Student: The target is endoribonuclease YbeY: MSFFIEKEVECNFNFDYEKVAEAVVSASLEHENFPYEAEVNLTLTDNEGIHAINKEYRQIDRPTDVLSFPMLSYETPGDFSFLSDENEDDFNPDTGEVMLGDIIISVDKVKEQAVEYGHSEKREFAFLITHSMLHLFGYDHMEADEAAVMEEHQRKILDALGITR

The starting minibinder is: MIEKLKKEIRKYIKLLEKDPDDANESDRKELLKAIKDIKKILKEMEKSDDFSEEEYEYLKKFYRKLRYRYHVLFNKKFYEK

All the structures and changes in binding we discuss are computed predictions, with no measurement behind them.

The first trial changes the binder's lysine 60 to arginine. In helix 3, the lysine only grazes the target's Glu6. What happens?

Tutor: This is expected to help, and the design becomes the reference. Arg60 lies against Phe4 on a target strand, a surface that its broad, flat tip may suit better than lysine's small amino group.

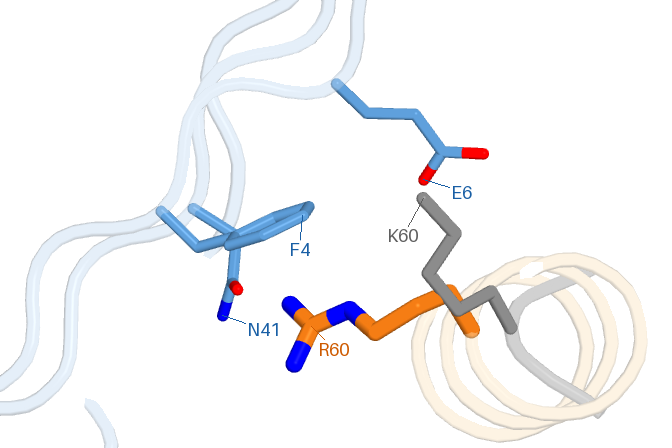
Lysine 60 to arginine near the target's Phe4, Glu6 and Asn41, with the old side chain gray, the new one orange and target residues blue. These views use one predicted model apiece and draw its polar contacts as dashes; the text counts only contacts that most of the models share.

Student: Next come glutamate 57 to glutamine and histidine 71 to tyrosine. Glu57 has no lasting contact, while His71 rests on the target's Phe69 and Pro70 and hydrogen bonds to the Pro70 backbone.

Tutor: The pair is expected to help and joins the reference. Tyr71 still covers Phe69 and Pro70, reaches the target's Met71 and Gly101, and hydrogen bonds to Asp102. Gln57 stays clear of the target, so the larger ring is the likelier cause, though it is not tested alone.

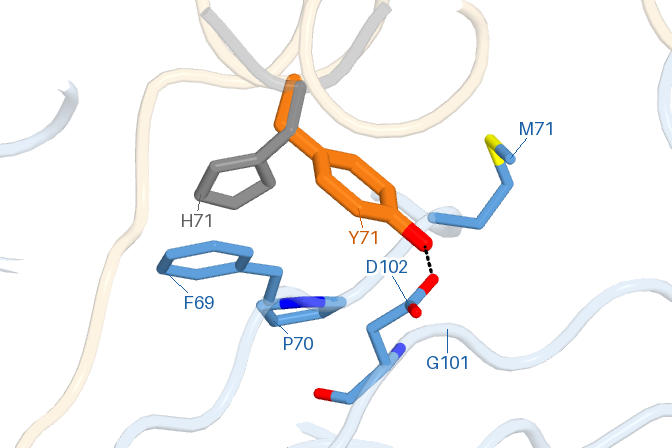
Histidine 71 to tyrosine, with the target's Phe69, Pro70, Met71, Gly101 and Asp102.

Student: What about lysine 36 to tyrosine, arginine 64 to lysine and phenylalanine 78 to lysine? Lys36, in helix 2, hydrogen bonds to the target's backbone at Glu88, Asp89 and Phe91 and touches Asn92 and Pro93. Arg64 pairs with Glu6 and Glu8 and bonds to Thr43, and Phe78 leans on Arg58 and Phe69.

Tutor: Together they are expected to help, so all three are carried forward. Tyr36 lies along the target's Phe91 to Pro93 loop, keeping the bond to the Asp89 backbone. Lys64 retains the salt bridges, and Lys78 hydrogen bonds to Ser73 and the Tyr74 backbone. A ring plausibly suits that loop, but no mutation can take the credit alone.

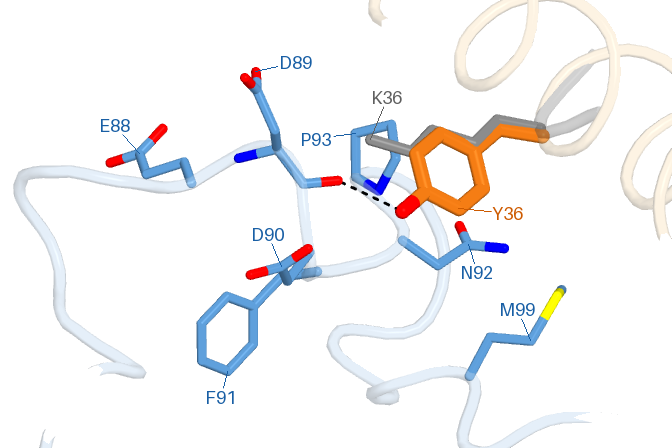
Lysine 36 to tyrosine beside target residues Glu88 through Pro93 and Met99.

Student: Now take glutamate 25 to glutamine and tyrosine 71 to glutamate. Glu25 sits near the like-charged Asp89 of the target, and Tyr71 now rests just on Phe69 and Pro70.

Tutor: That is expected to hurt, so the reference stands. Gln25 removes the like charge, and Glu71 gains a salt bridge with the target's Arg58 while still touching Phe69 and Pro70. Putting a charge in place of a ring on that hydrophobic patch probably outweighs those gains.

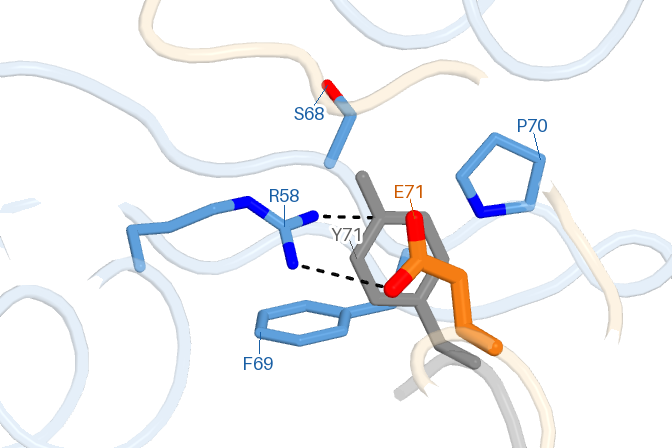
Tyrosine 71 to glutamate, with the target's Arg58, Ser68, Phe69 and Pro70.

Student: And tyrosine 68 to phenylalanine with tyrosine 70 to tryptophan? Tyr68 nestles among the target's Ile53, Tyr57, Phe69, Asp102 and Ile104, while Tyr70 touches its Met71.

Tutor: Predicted binding is about the same, and neither is kept. Phe68 holds those contacts except Ile53, and Trp70 adds a hydrogen bond to the target's Met71 backbone. The hydroxyl at 68 seems dispensable.

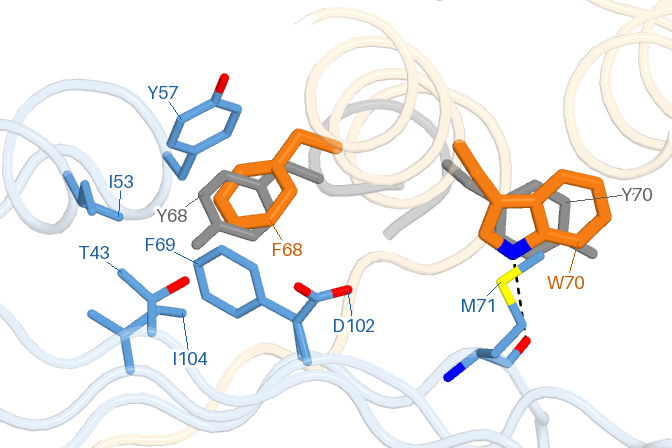
Tyrosine 68 to phenylalanine and tyrosine 70 to tryptophan, with target residues including Tyr57, Phe69, Met71 and Ile104.

Student: Suppose we change arginine 60 to lysine and valine 72 to phenylalanine. They touch the target's Phe4 and Tyr57, respectively.

Tutor: These are expected to hurt and are dropped. Lys60 leaves Phe4, undoing the first trial's gain, which may be explanation enough. Phe72 finds no partner beyond Tyr57, and the binder's Lys76 loses its hydrogen bonds to Tyr57 and Gln59.

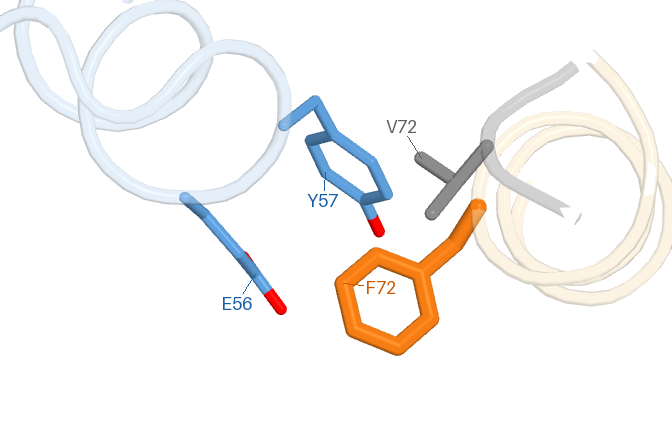
Valine 72 to phenylalanine beside the target's Glu56 and Tyr57.

Student: How does arginine 28 to alanine fare? The arginine, in helix 2, lies against the target's Asp89 and forms a salt bridge with it.

Tutor: It is expected to hurt, so Arg28 stays. Alanine makes no lasting contact. As this is a lone mutation, the arginine evidently matters, probably by matching the negative charge of this part of the target.

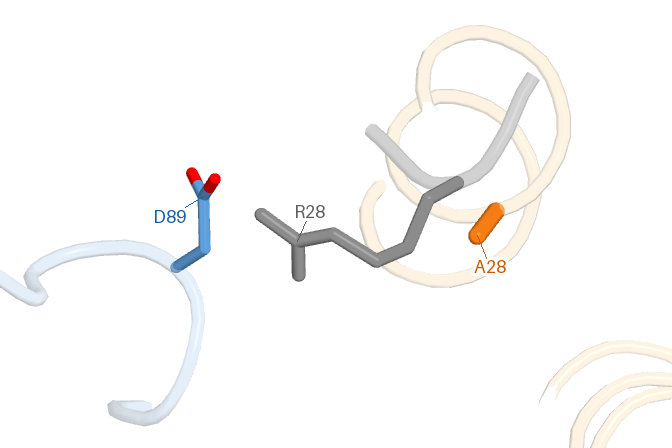
Arginine 28 to alanine, with the target's Asp89.

Student: Consider lysine 43 to arginine, tyrosine 68 to isoleucine and arginine 69 to isoleucine. Lys43 touches the target's Thr95, Tyr68 occupies the site around Tyr57 and Phe69, and Arg69 has no regular partner.

Tutor: Little change is expected, and the reference remains. Arg43 still meets Thr95, and Ile69 brushes Tyr57. Ile68 keeps Tyr57 and Phe69 but loses Ile53, Asp102 and Ile104. A smaller hydrophobic group may suffice there, unless the other mutations mask a cost.

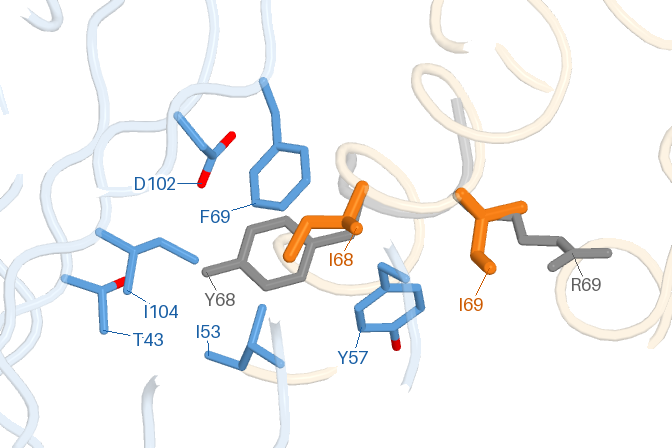
Tyrosine 68 and arginine 69 to isoleucine, with target residues including Ile53, Tyr57, Phe69 and Ile104.

Student: What of lysine 40 to serine and arginine 60 to phenylalanine? Lys40 rests on the target's Asp94, and Arg60 on Phe4.

Tutor: They are expected to make no real difference and are set aside. Ser40 hardly reaches Asp94, and Phe60 lies on Glu6 instead of Phe4. So neither a positive charge at 60 nor its Phe4 contact looks essential, perhaps because another broad, flat group can substitute.

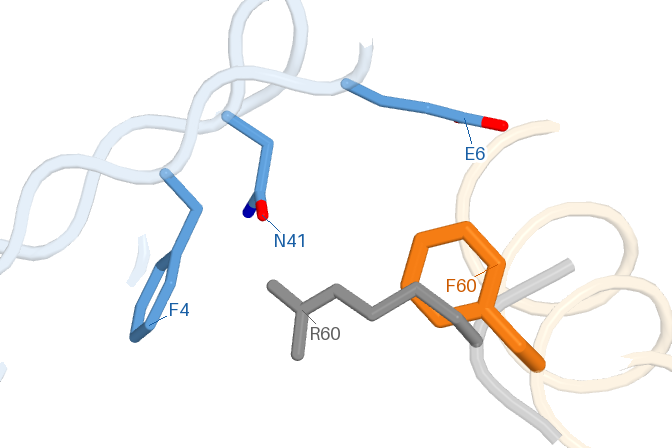
Arginine 60 to phenylalanine near the target's Phe4, Glu6 and Asn41.

Student: Then we have methionine 1 to glycine, lysine 43 to arginine and asparagine 75 to valine. Met1 makes no stable contact, Lys43 meets the target's Thr95, and Asn75 hydrogen bonds to its backbone at Pro70 and Met71.

Tutor: The predicted effect is roughly neutral, so we keep the reference. Gly1 and Arg43 have no new partners. Val75 sits against Pro70 and Met71, where hydrophobic contact may make up for the lost hydrogen bonds.

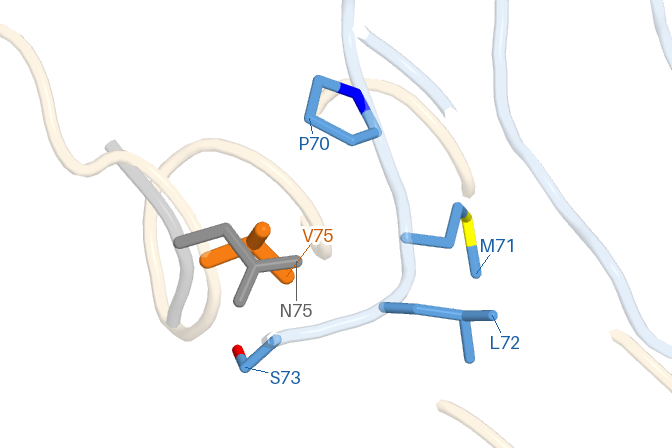
Asparagine 75 to valine, with the target's Pro70, Met71, Leu72 and Ser73.

Student: How about leucine 32 to phenylalanine, tyrosine 68 to phenylalanine and tyrosine 71 to methionine? Leu32 touches the target's Asp89, Tyr68 sits by Tyr57 and Phe69, and Tyr71 covers Phe69 and Pro70.

Tutor: This set is expected to hurt badly and is discarded. The binder shifts position, and its Met71 touches only Phe69. Phe32 spreads onto the target's Asp90 and Phe91, while Tyr36 loses its hold on Asp89 and Phe91. Phe68 keeps its contacts and was tolerated earlier, so suspicion falls on bulk at 32 or the missing ring at 71.

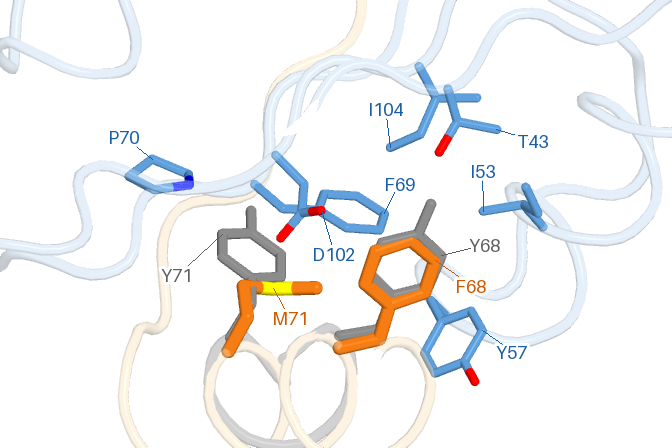
Tyrosine 68 to phenylalanine and tyrosine 71 to methionine, with target residues including Tyr57, Phe69 and Pro70.

Student: Take arginine 67 to tyrosine and tyrosine 79 to arginine. Arg67 forms a salt bridge with the target's Asp102 and touches Asn41 and Met99. Tyr79 rests on Pro70 and hydrogen bonds to the Leu72 and Tyr74 backbone.

Tutor: They are expected to hurt a great deal, and neither is adopted. Tyr67 contacts the target's Met71, Met99, Gly101 and Asp102 but cannot form the salt bridge. Arg79 merely skims Pro70, His135 and Met142. Either the lost charge pair or the lost ring could be responsible.

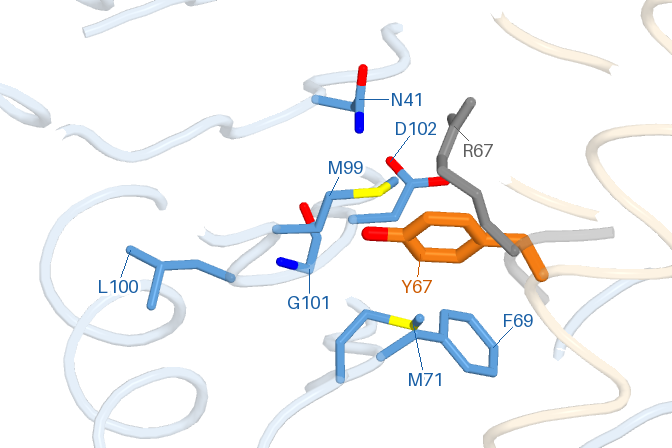
Arginine 67 to tyrosine, with target residues including Asn41, Met71, Met99 and Asp102.

Student: What follows from lysine 29 to valine and lysine 78 to tryptophan? Lys29 touches the target's Asp89, and Lys78 hydrogen bonds to Ser73 and Tyr74.

Tutor: Binding is expected to stay much as it is, and so does the reference. Val29 still touches Asp89, while Trp78 lies on the target's Tyr57, Arg58 and Phe69. The binder moves, and Arg28 swaps Asp89 for Asp90. The new packing may simply balance the lost bonds.

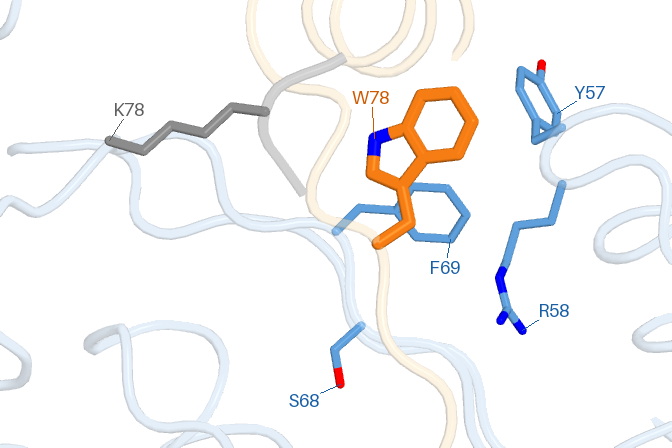
Lysine 78 to tryptophan, with the old binder laid onto the new pose, near the target's Tyr57, Arg58, Ser68 and Phe69.

Student: And arginine 67 to histidine, tyrosine 68 to alanine and tyrosine 70 to leucine? These residues meet the target at Asp102, the Tyr57 and Phe69 site, and Met71, respectively.

Tutor: The trio is expected to hurt severely and is rejected. The binder cannot be placed reliably, so new contacts are unknown. Giving up the salt bridge and the hydrophobic bulk at 68 together plausibly unseats helix 3.

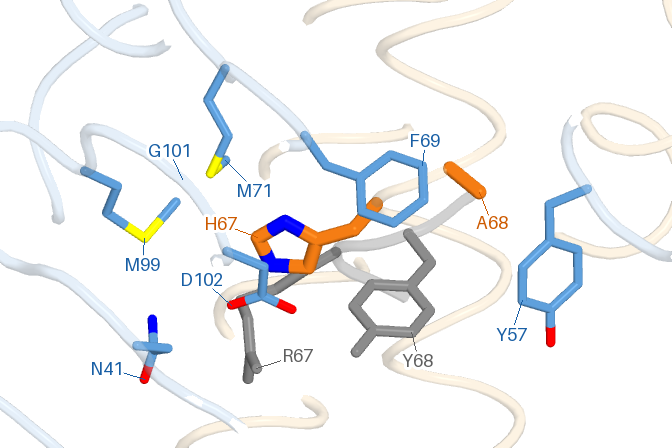
Arginine 67 to histidine and tyrosine 68 to alanine, with target residues including Tyr57, Phe69 and Asp102.

Student: Now pair arginine 28 to alanine with arginine 60 to glutamine. The arginines contact the target's Asp89 and Phe4, respectively.

Tutor: This is expected to hurt, so both arginines remain. Ala28 again loses Asp89, while Gln60 stays on Phe4. The alanine alone carries a similar predicted penalty, so the glutamine may cost little.

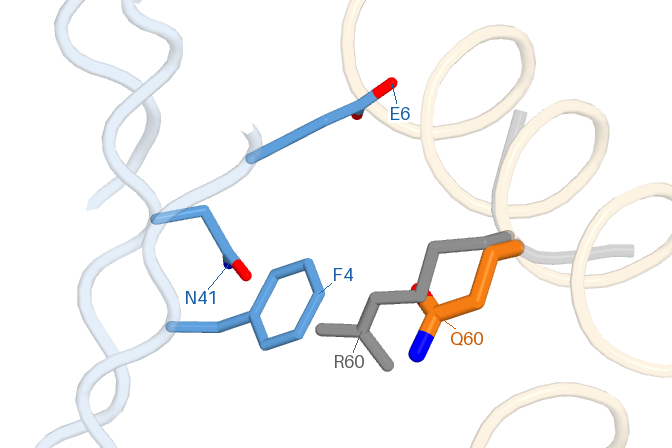
Arginine 60 to glutamine near the target's Phe4, Glu6 and Asn41.

Student: What about lysine 39 to threonine, arginine 60 to valine and tyrosine 68 to phenylalanine? Lys39 forms salt bridges with the target's Glu39 and Glu97, Arg60 covers Phe4, and Tyr68 sits against Tyr57 and Phe69.

Tutor: We expect these to hurt greatly, and the reference holds. The binder settles differently, with Thr39 on Phe4, Val60 on Glu6 and Phe68 in nearly its usual place. The lost salt bridges or the short side chain at 60 are the likelier causes.

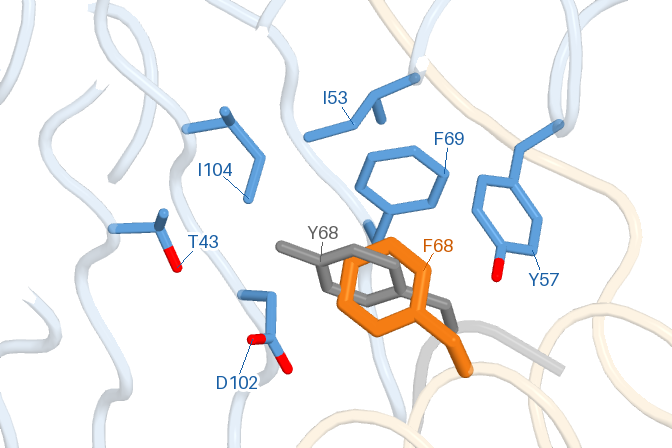
Tyrosine 68 to phenylalanine, with target residues including Ile53, Tyr57, Phe69 and Ile104.

Student: And glutamate 25 to leucine, leucine 32 to tyrosine and glutamate 80 to tyrosine? Glu25 is near the target's Asp89, Leu32 touches it, and Glu80 forms a salt bridge with Arg58.

Tutor: They are expected to hurt substantially and are not kept. Leu25 has no firm contact, and Tyr80 gives up the salt bridge. Tyr32 reaches the target's Met71 and Asp90, but Tyr36 loses its bond to Asp89, as it does with Phe32. A ring at 32 may disturb that loop, though the loss at 80 could matter as much.

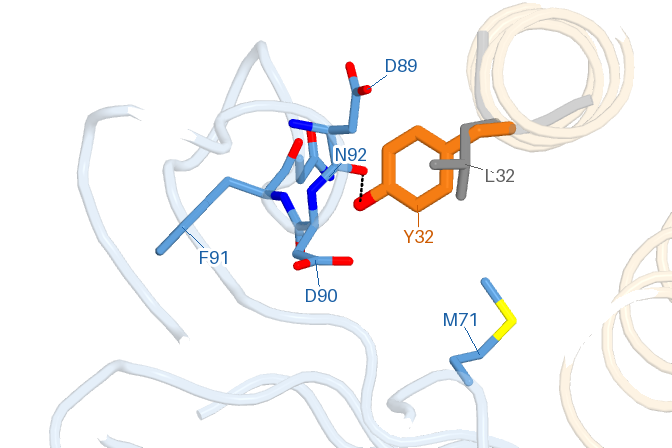
Leucine 32 to tyrosine, with the target's Met71 and Asp89 through Asn92.

Student: Which design is best overall?

Tutor: The reference from the third trial, carrying Tyr36, Gln57, Arg60, Lys64, Tyr71 and Lys78. It has a confidently modelled interface and is predicted to bind far better than the start: MIEKLKKEIRKYIKLLEKDPDDANESDRKELLKAIYDIKKILKEMEKSDDFSEEEYQYLRKFYKKLRYRYYVLFNKKKYEK

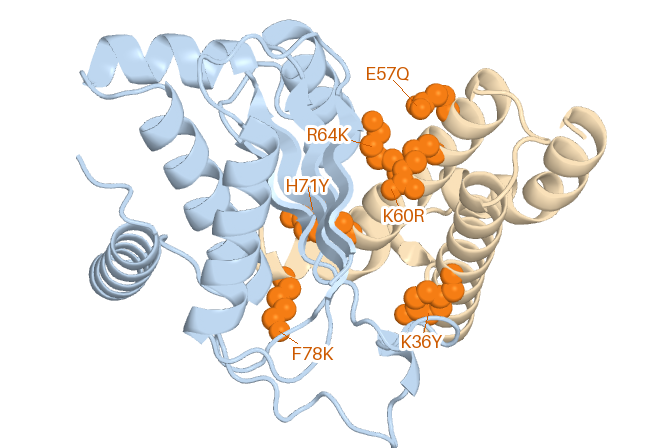
The final complex, with the target pale blue, the binder pale orange and side chains that differ from the start as orange spheres.

Student: So what does this target want from a binder?

Tutor: The predictions favor a hydrophobic center on helix 3, with tyrosine at 71 over the target's Phe69 and Pro70, and a sizeable hydrophobic residue at 68 against Tyr57 and Phe69. Tyr36 along the target's Phe91 to Pro93 loop and Tyr79 on Pro70 add further packing.

Around these, they favor matching charges: the binder's Arg28 with the target's Asp89, Lys39 with Glu39 and Glu97, Lys64 with Glu6 and Glu8, Arg67 with Asp102, and Glu80 with Arg58. Arginine is preferred to lysine at 60, while positions 43, 75 and 78 appear forgiving.

They argue against alanine at 28, rings at 32, glutamate or methionine at 71, and stripping 67 and 68 together. Only the preferences at 28 and 60 rest on single mutations, so the rest are more tentative.